# Tuning a minibinder against an Actinoplanes ABM domain protein

The target is an ABM domain-containing protein from Actinoplanes: MAVFRILEATARPGAVARLSDLVVRQEQDIVARAPGIVFVQSLRSGDRVMAVSSWASVEDMQRYLDRPETGDFYRALPELLMGVPSVRTYEVISP

The starting binder has 65 residues: MVEEKIKEVQEQIKKYGDDWYYYLTHNARPPGVPPGMGPEEIFKEIQKLYKELDRLEKELEKEEQ

Predicted complex (target, then binder):
Amino acid sequence: MAVFRILEATARPGAVARLSDLVVRQEQDIVARAPGIVFVQSLRSGDRVMAVSSWASVEDMQRYLDRPETGDFYRALPELLMGVPSVRTYEVISP
Amino acid sequence: MVEEKIKEVQEQIKKYGDDWYYYLTHNARPPGVPPGMGPEEIFKEIQKLYKELDRLEKELEKEEQ
């Protein structure tokens, strides 16, 4: 089952450039190269950053999430954020 | 000693960071974490620890001058 995973986070004052770089580096170095990746895009509006990825299966997505490098990415977030990010997973319901 | 306290704080940041990672990638409470310690509570603890680490690192700079 194909899925989308969407992370949305608000940067602390003065941290949007660091947060954006962290998210873009994760996308370019890890997510875009991960087995099962279908679509990836990083987005920004002011202090809000959104990381969008689509996966051929939940299993592929979970394998990415379990990688040590992904753990490093998640552990780096609290220092840069105003609060807990929104992280949601959606089934693809359109062709 | 300041150095020892810095190491203790860094270790606590790592422990909470692992719980933070688990929460955000499994959408479930990590094993061994009490029910009252959700993502917001973990986030607050990590923020407190970063503030304490900053204080200790500044104190260490004074001792080394």

Two binder helices meet the target. The first lies against the target's helical residues L65, G71, Y74 and R75 and reaches strand residue R5. The second covers target P78, E79 and the loop around V84.

All structures and outcomes here are computed, and none has been measured experimentally. Each variant is built on the running best and compared with it.

## Y21->L

Can leucine replace tyrosine on the binder's first helix? Predicted binding is far weaker. Binder Y21 hydrogen-bonds to the backbone of target L65 and rests against G71 and Y74. Leucine has neither hydroxyl nor ring, which may be why the variant cannot be placed reliably on the target.

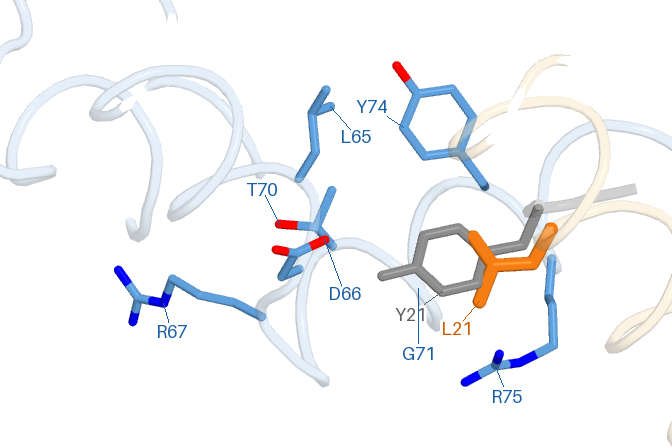
Y21->L, with the old side chain in gray, the new in orange, and target residues including L65, G71 and Y74 in blue. Here and below, any dashes link polar atoms that lie close in one sampled model; a bond that most other predictions lack is treated as absent in the text.

## L24->A, H26->F and F43->M

What happens when both helices change? The variant comes out far behind in the prediction. Binder L24 originally touches target Y74 and P85, H26 grazes Q62 and D66, and F43 covers P78 and the L81–V84 loop. The new arrangement is uncertain, though alanine plausibly leaves a hydrophobic gap.

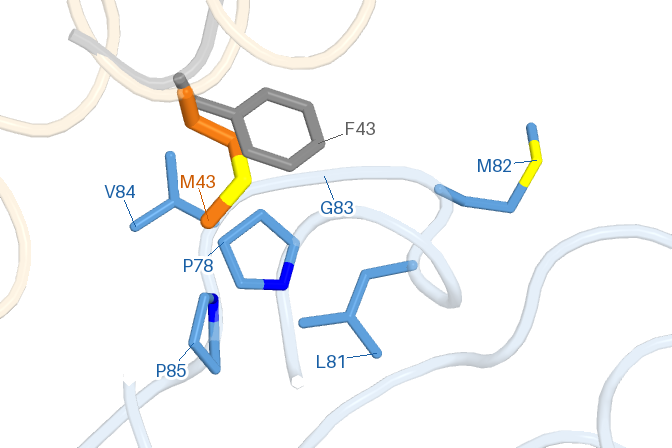
F43->M beside target P78 and the loop from L81 to P85.

## D18->Y, Y21->H and F43->V

How do two new rings and a valine fare? They are predicted to weaken binding greatly. Binder H21 keeps the tyrosine's contacts, but Y18 only leans on target R75, where aspartate formed a salt bridge, and V43 retains P78 while losing the loop. These losses probably outweigh a new backbone hydrogen bond from binder T25 to target Q62.

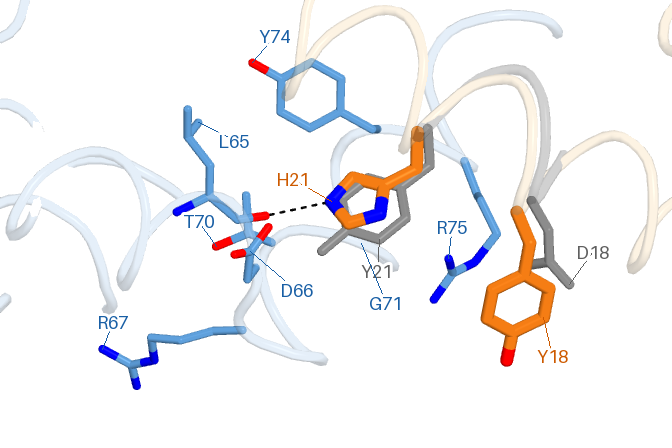
Y21->H and D18->Y near target L65, G71, Y74 and R75.

## F43->L

What about leucine alone at position 43? Predicted binding is stronger, and this becomes the running best. Binder L43 keeps target P78, G83 and V84 but gives up L81 and M82, while binder W20 picks up L81. A smaller hydrophobic side chain may let the helices settle more comfortably against the loop.

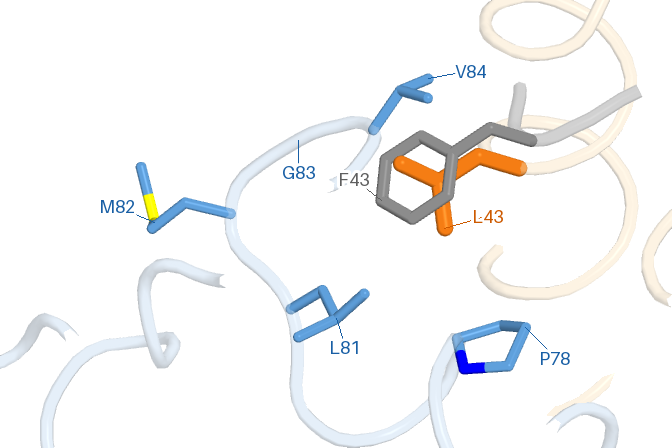
F43->L against target P78 and the L81–V84 loop.

## D19->I, L24->M and K51->E

What does a methionine do alongside two charge changes? The trio is predicted to stabilize the complex and joins L43 in the running best. Binder K51 sat near the similarly positive target R12, so glutamate probably relieves repulsion, though it hardly touches R12.

Binder M24 preserves the backbone hydrogen bond to target R5 and the contacts with Y74 and P85. Position 19 makes no lasting contact before or after, and binder L43 now reaches target L81. No single mutation can take the credit.

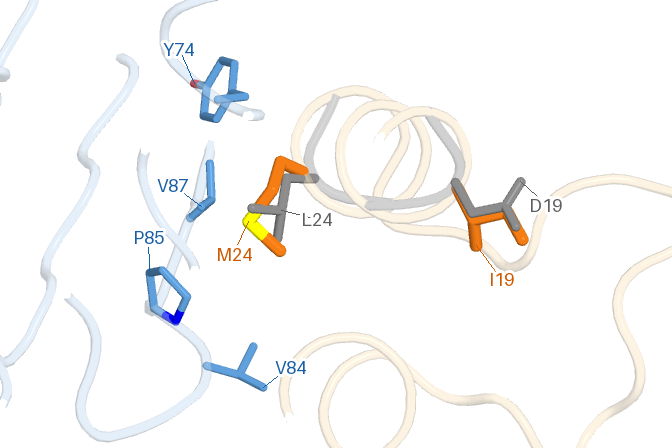
L24->M and D19->I, with target Y74, V84, P85 and V87.

## M24->W

Does position 24 suit tryptophan? This variant is predicted to bind worse. Binder W24 keeps methionine's contacts and adds target V84 and V87. However, binder W20 trades packing against V84 for Y74, and binder L43 loses L81, suggesting that the bulky ring crowds its neighbors.

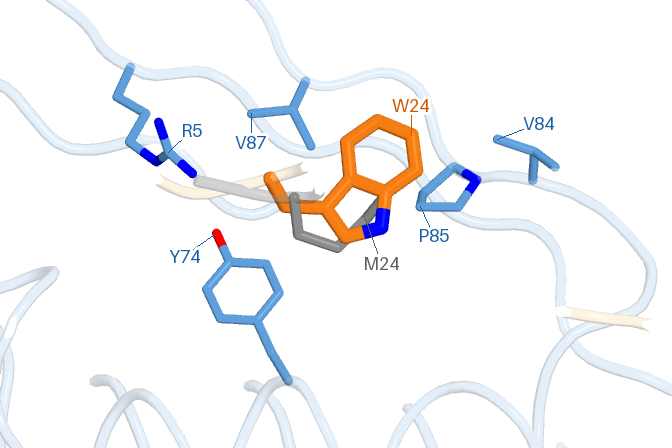
M24->W among target R5, Y74, V84, P85 and V87.

## K14->Y, W20->F and Y50->W

Does a different set of aromatics matter? Predicted binding is about the same, so the running best stays. Binder Y14 gains contact with target R75, and W50 lies against E79 as tyrosine did. Binder F20 loses the hydrogen bond to target Y74's backbone and shifts from L81 and V84 toward Y74 and L77. Gains and losses may cancel.

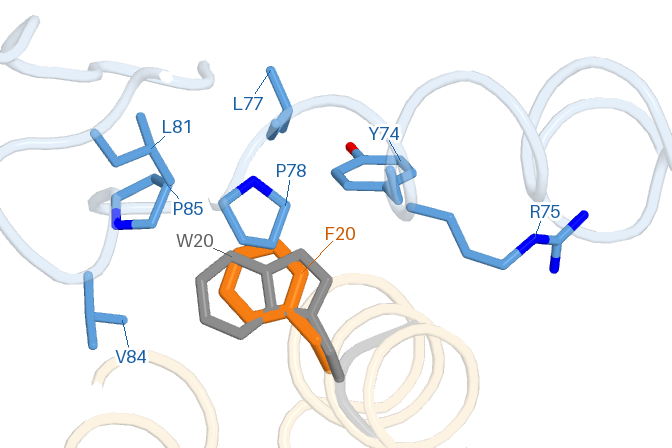
W20->F with target Y74, L77, P78, L81, V84 and P85.

## Y21->T, M24->V and E40->V

Can short, branched side chains serve here? Together they are predicted to destabilize the complex severely. Binder T21 loses the hydrogen bond to target L65, and V24 loses P85, while V40 still touches V84. Shorter reach from the first helix is a likely cause.

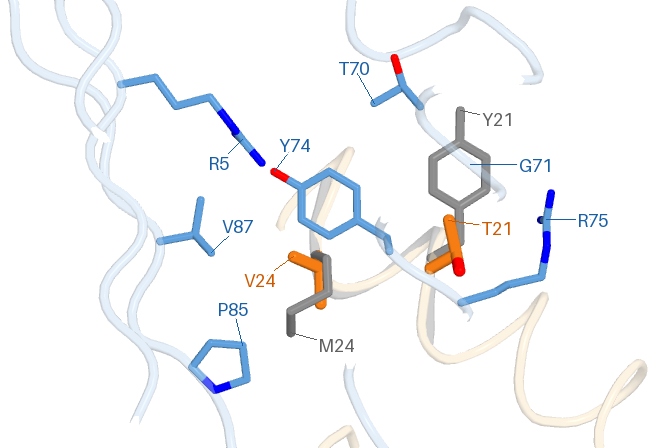
Y21->T and M24->V near target R5, G71, Y74 and P85.

## D18->K, Y21->F and Q47->N

What if the polar contacts change? The prediction puts this variant far behind, with no dependable placement. Lysine brings a positive charge where binder D18 paired with target R75, and phenylalanine lacks Y21's hydroxyl. Asparagine may be too short for binder Q47's hydrogen bonds to the target backbone at P78 and L81. Any of these could contribute.

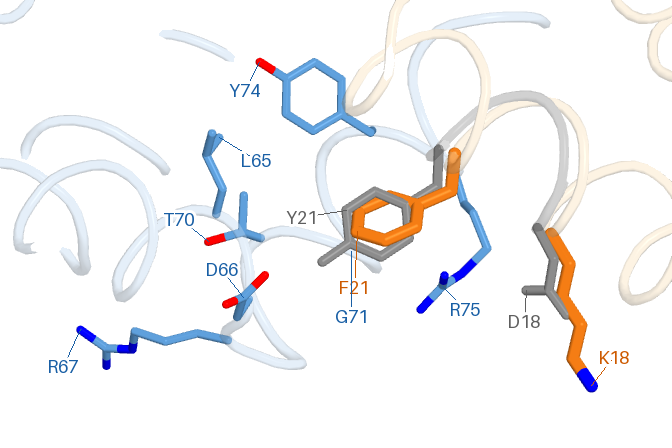
Y21->F and D18->K beside target L65, G71, Y74 and R75.

## W20->L, Y21->L and Y50->V

Can aliphatic side chains stand in for rings? Predicted binding is much weaker, and the binder's position is uncertain. The original rings reached across the target, from L65 and Y74 to E79 and P85. Y21->L alone was costly earlier, so it may explain much of this result.

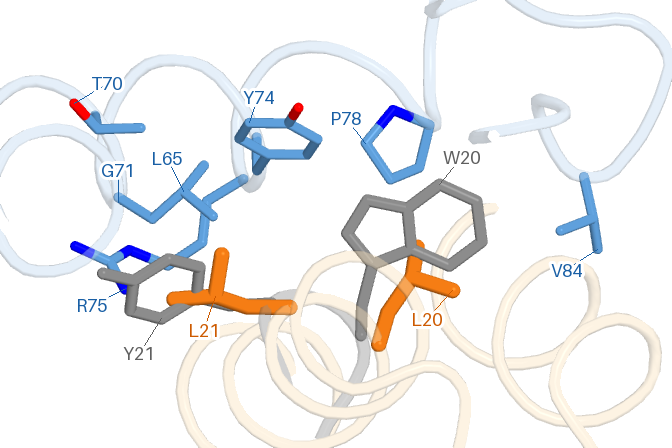
Y21->L and W20->L with target L65, Y74, P78 and V84.

## L43->I, Y50->T and E51->M

How sensitive is the second helix to these mutations? The prediction is essentially level, and they are not kept. Binder I43 holds target P78, L81 and G83 but loses V84, T50 only brushes E79, and M51 has no stable contact. Binder Y50's ring therefore seems dispensable in this combination.

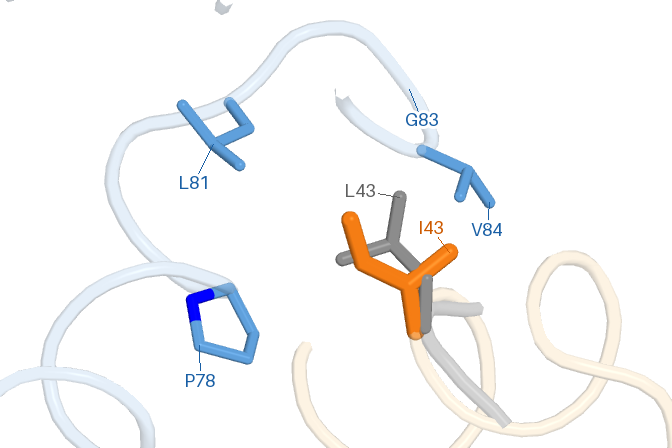
L43->I beside target P78, L81, G83 and V84.

## Y21->M, E40->D and L43->M

What do two methionines and a shorter acid do? They are predicted to weaken binding sharply. Binder D40 and M43 keep their predecessors' contacts, whereas M21 loses target L65 and Y74 and retains only G71. That points toward position 21, although binder W20 also loses target L81.

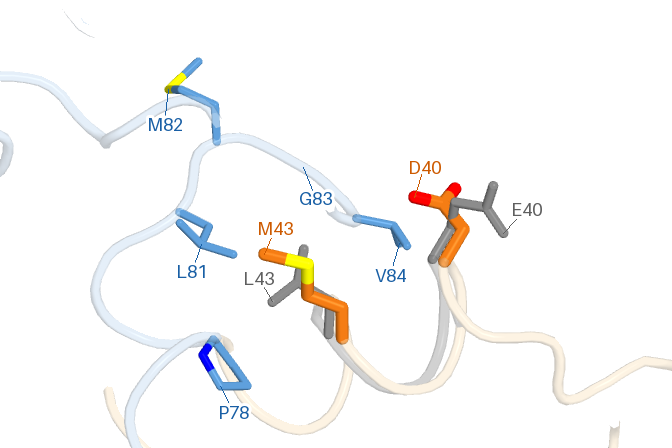
L43->M and E40->D along target P78 and the L81–V84 loop.

## W20->F

What does phenylalanine at position 20 do by itself? Predicted binding is about unchanged, and W20 stays. Binder F20 again gives up the hydrogen bond to target Y74 and nestles against Y74, L77, P78 and P85. The rearranged packing apparently compensates for that bond.

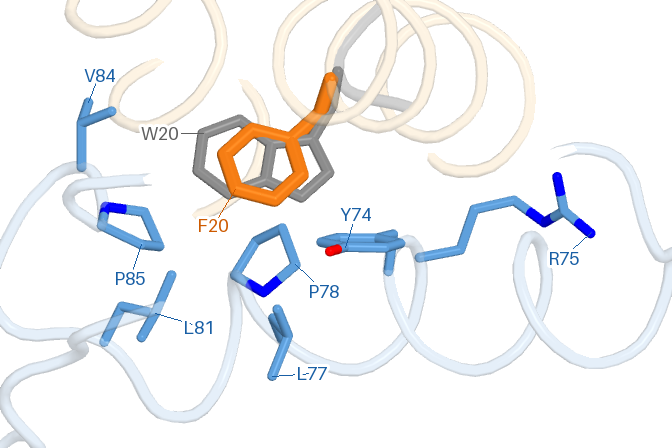
W20->F among target Y74, L77, P78, L81, V84 and P85.

## D18->A, M24->I and Y50->E

What follows from removing one acid, adding another and introducing isoleucine? The variant is predicted to bind far worse. Binder A18 loses the salt bridge to target R75, and E50 places a negative charge near target E79. Binder I24 keeps methionine's contacts, but W20, T25 and L43 each lose some packing. The charge changes are plausible causes, though neither is tested alone.

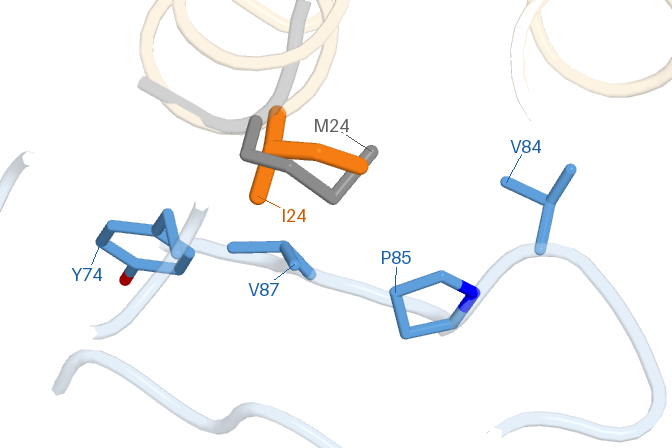
M24->I near target Y74, V84, P85 and V87.

## D18->K, Y21->N and E51->L

How does asparagine at position 21 fare when two acids are also replaced? This combination comes out far behind in the prediction. Binder N21 hydrogen-bonds to the target backbone at G71 and R75 but leaves L65 and Y74, and neither K18 nor L51 makes lasting contact. The new bonds apparently cannot make up for the lost ring contacts and salt bridge.

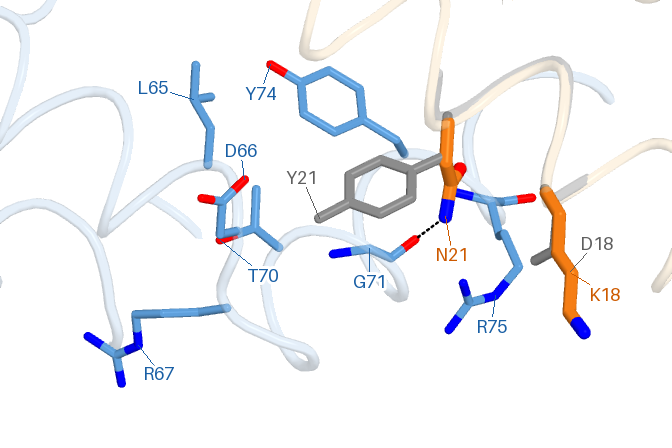
Y21->N and D18->K with target L65, G71, Y74 and R75.

## P39->H

Can histidine replace this proline on the second helix? It is predicted to destabilize the complex. Either residue touches target V84, although with histidine, binder W20 shifts its packing from V84 to Y74. The contacts do not clearly explain the result; proline's rigidity may help position the helix.

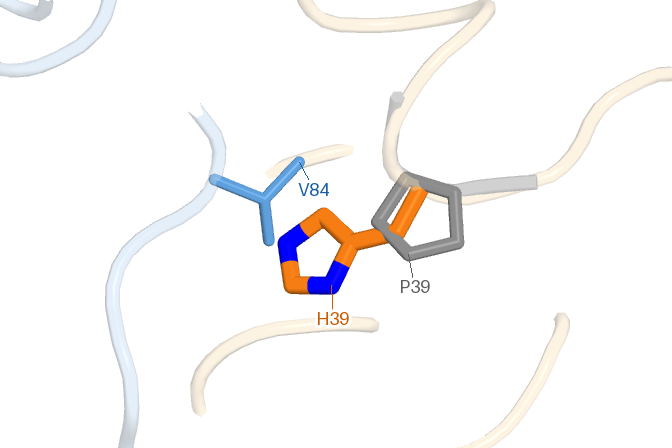
P39->H beside target V84.

## The design with D19->I, L24->M, F43->L and K51->E

The overall best carries these four mutations and is predicted to bind far better than the start, with a confidently modelled interface.

Its sequence is: MVEEKIKEVQEQIKKYGDIWYYYMTHNARPPGVPPGMGPEEILKEIQKLYEELDRLEKELEKEEQ

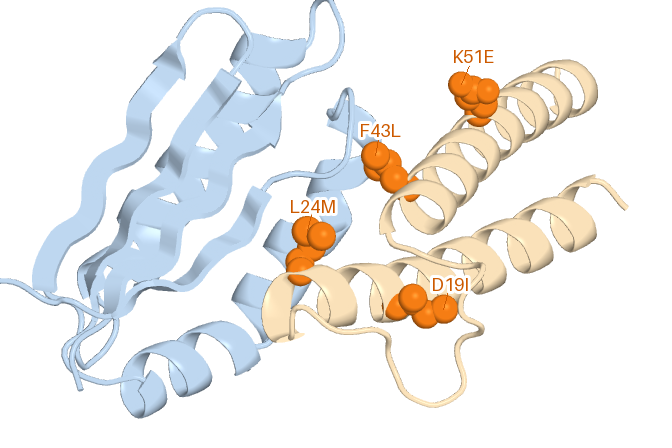
The final complex, with the target in pale blue, the binder in pale orange and the mutated side chains as orange spheres.

## What this target wants from a binder

On the binder's first helix, the predictions favor tyrosine at 21, bonded to target L65's backbone with its ring against G71 and Y74. Every variant replacing it falls far behind, although only leucine is tested alone. They also favor aspartate at 18 opposite target R75, judging from combined mutations. Position 20 accepts tryptophan or phenylalanine, while 24 suits a medium hydrophobic residue such as methionine or leucine against target Y74 and P85.

On the second helix, the predictions prefer leucine over phenylalanine at 43, facing target P78 and the nearby loop, and proline over histidine at 39. The best design also keeps Q47's hydrogen bonds to the target backbone. Positions 50 and 51 look more tolerant.

The choices to avoid appear to be replacing binder Y21, crowding position 24 with tryptophan, and pairing like charges: a positive residue at 18 or 51 near target R75 or R12, or an acid at 50 beside target E79.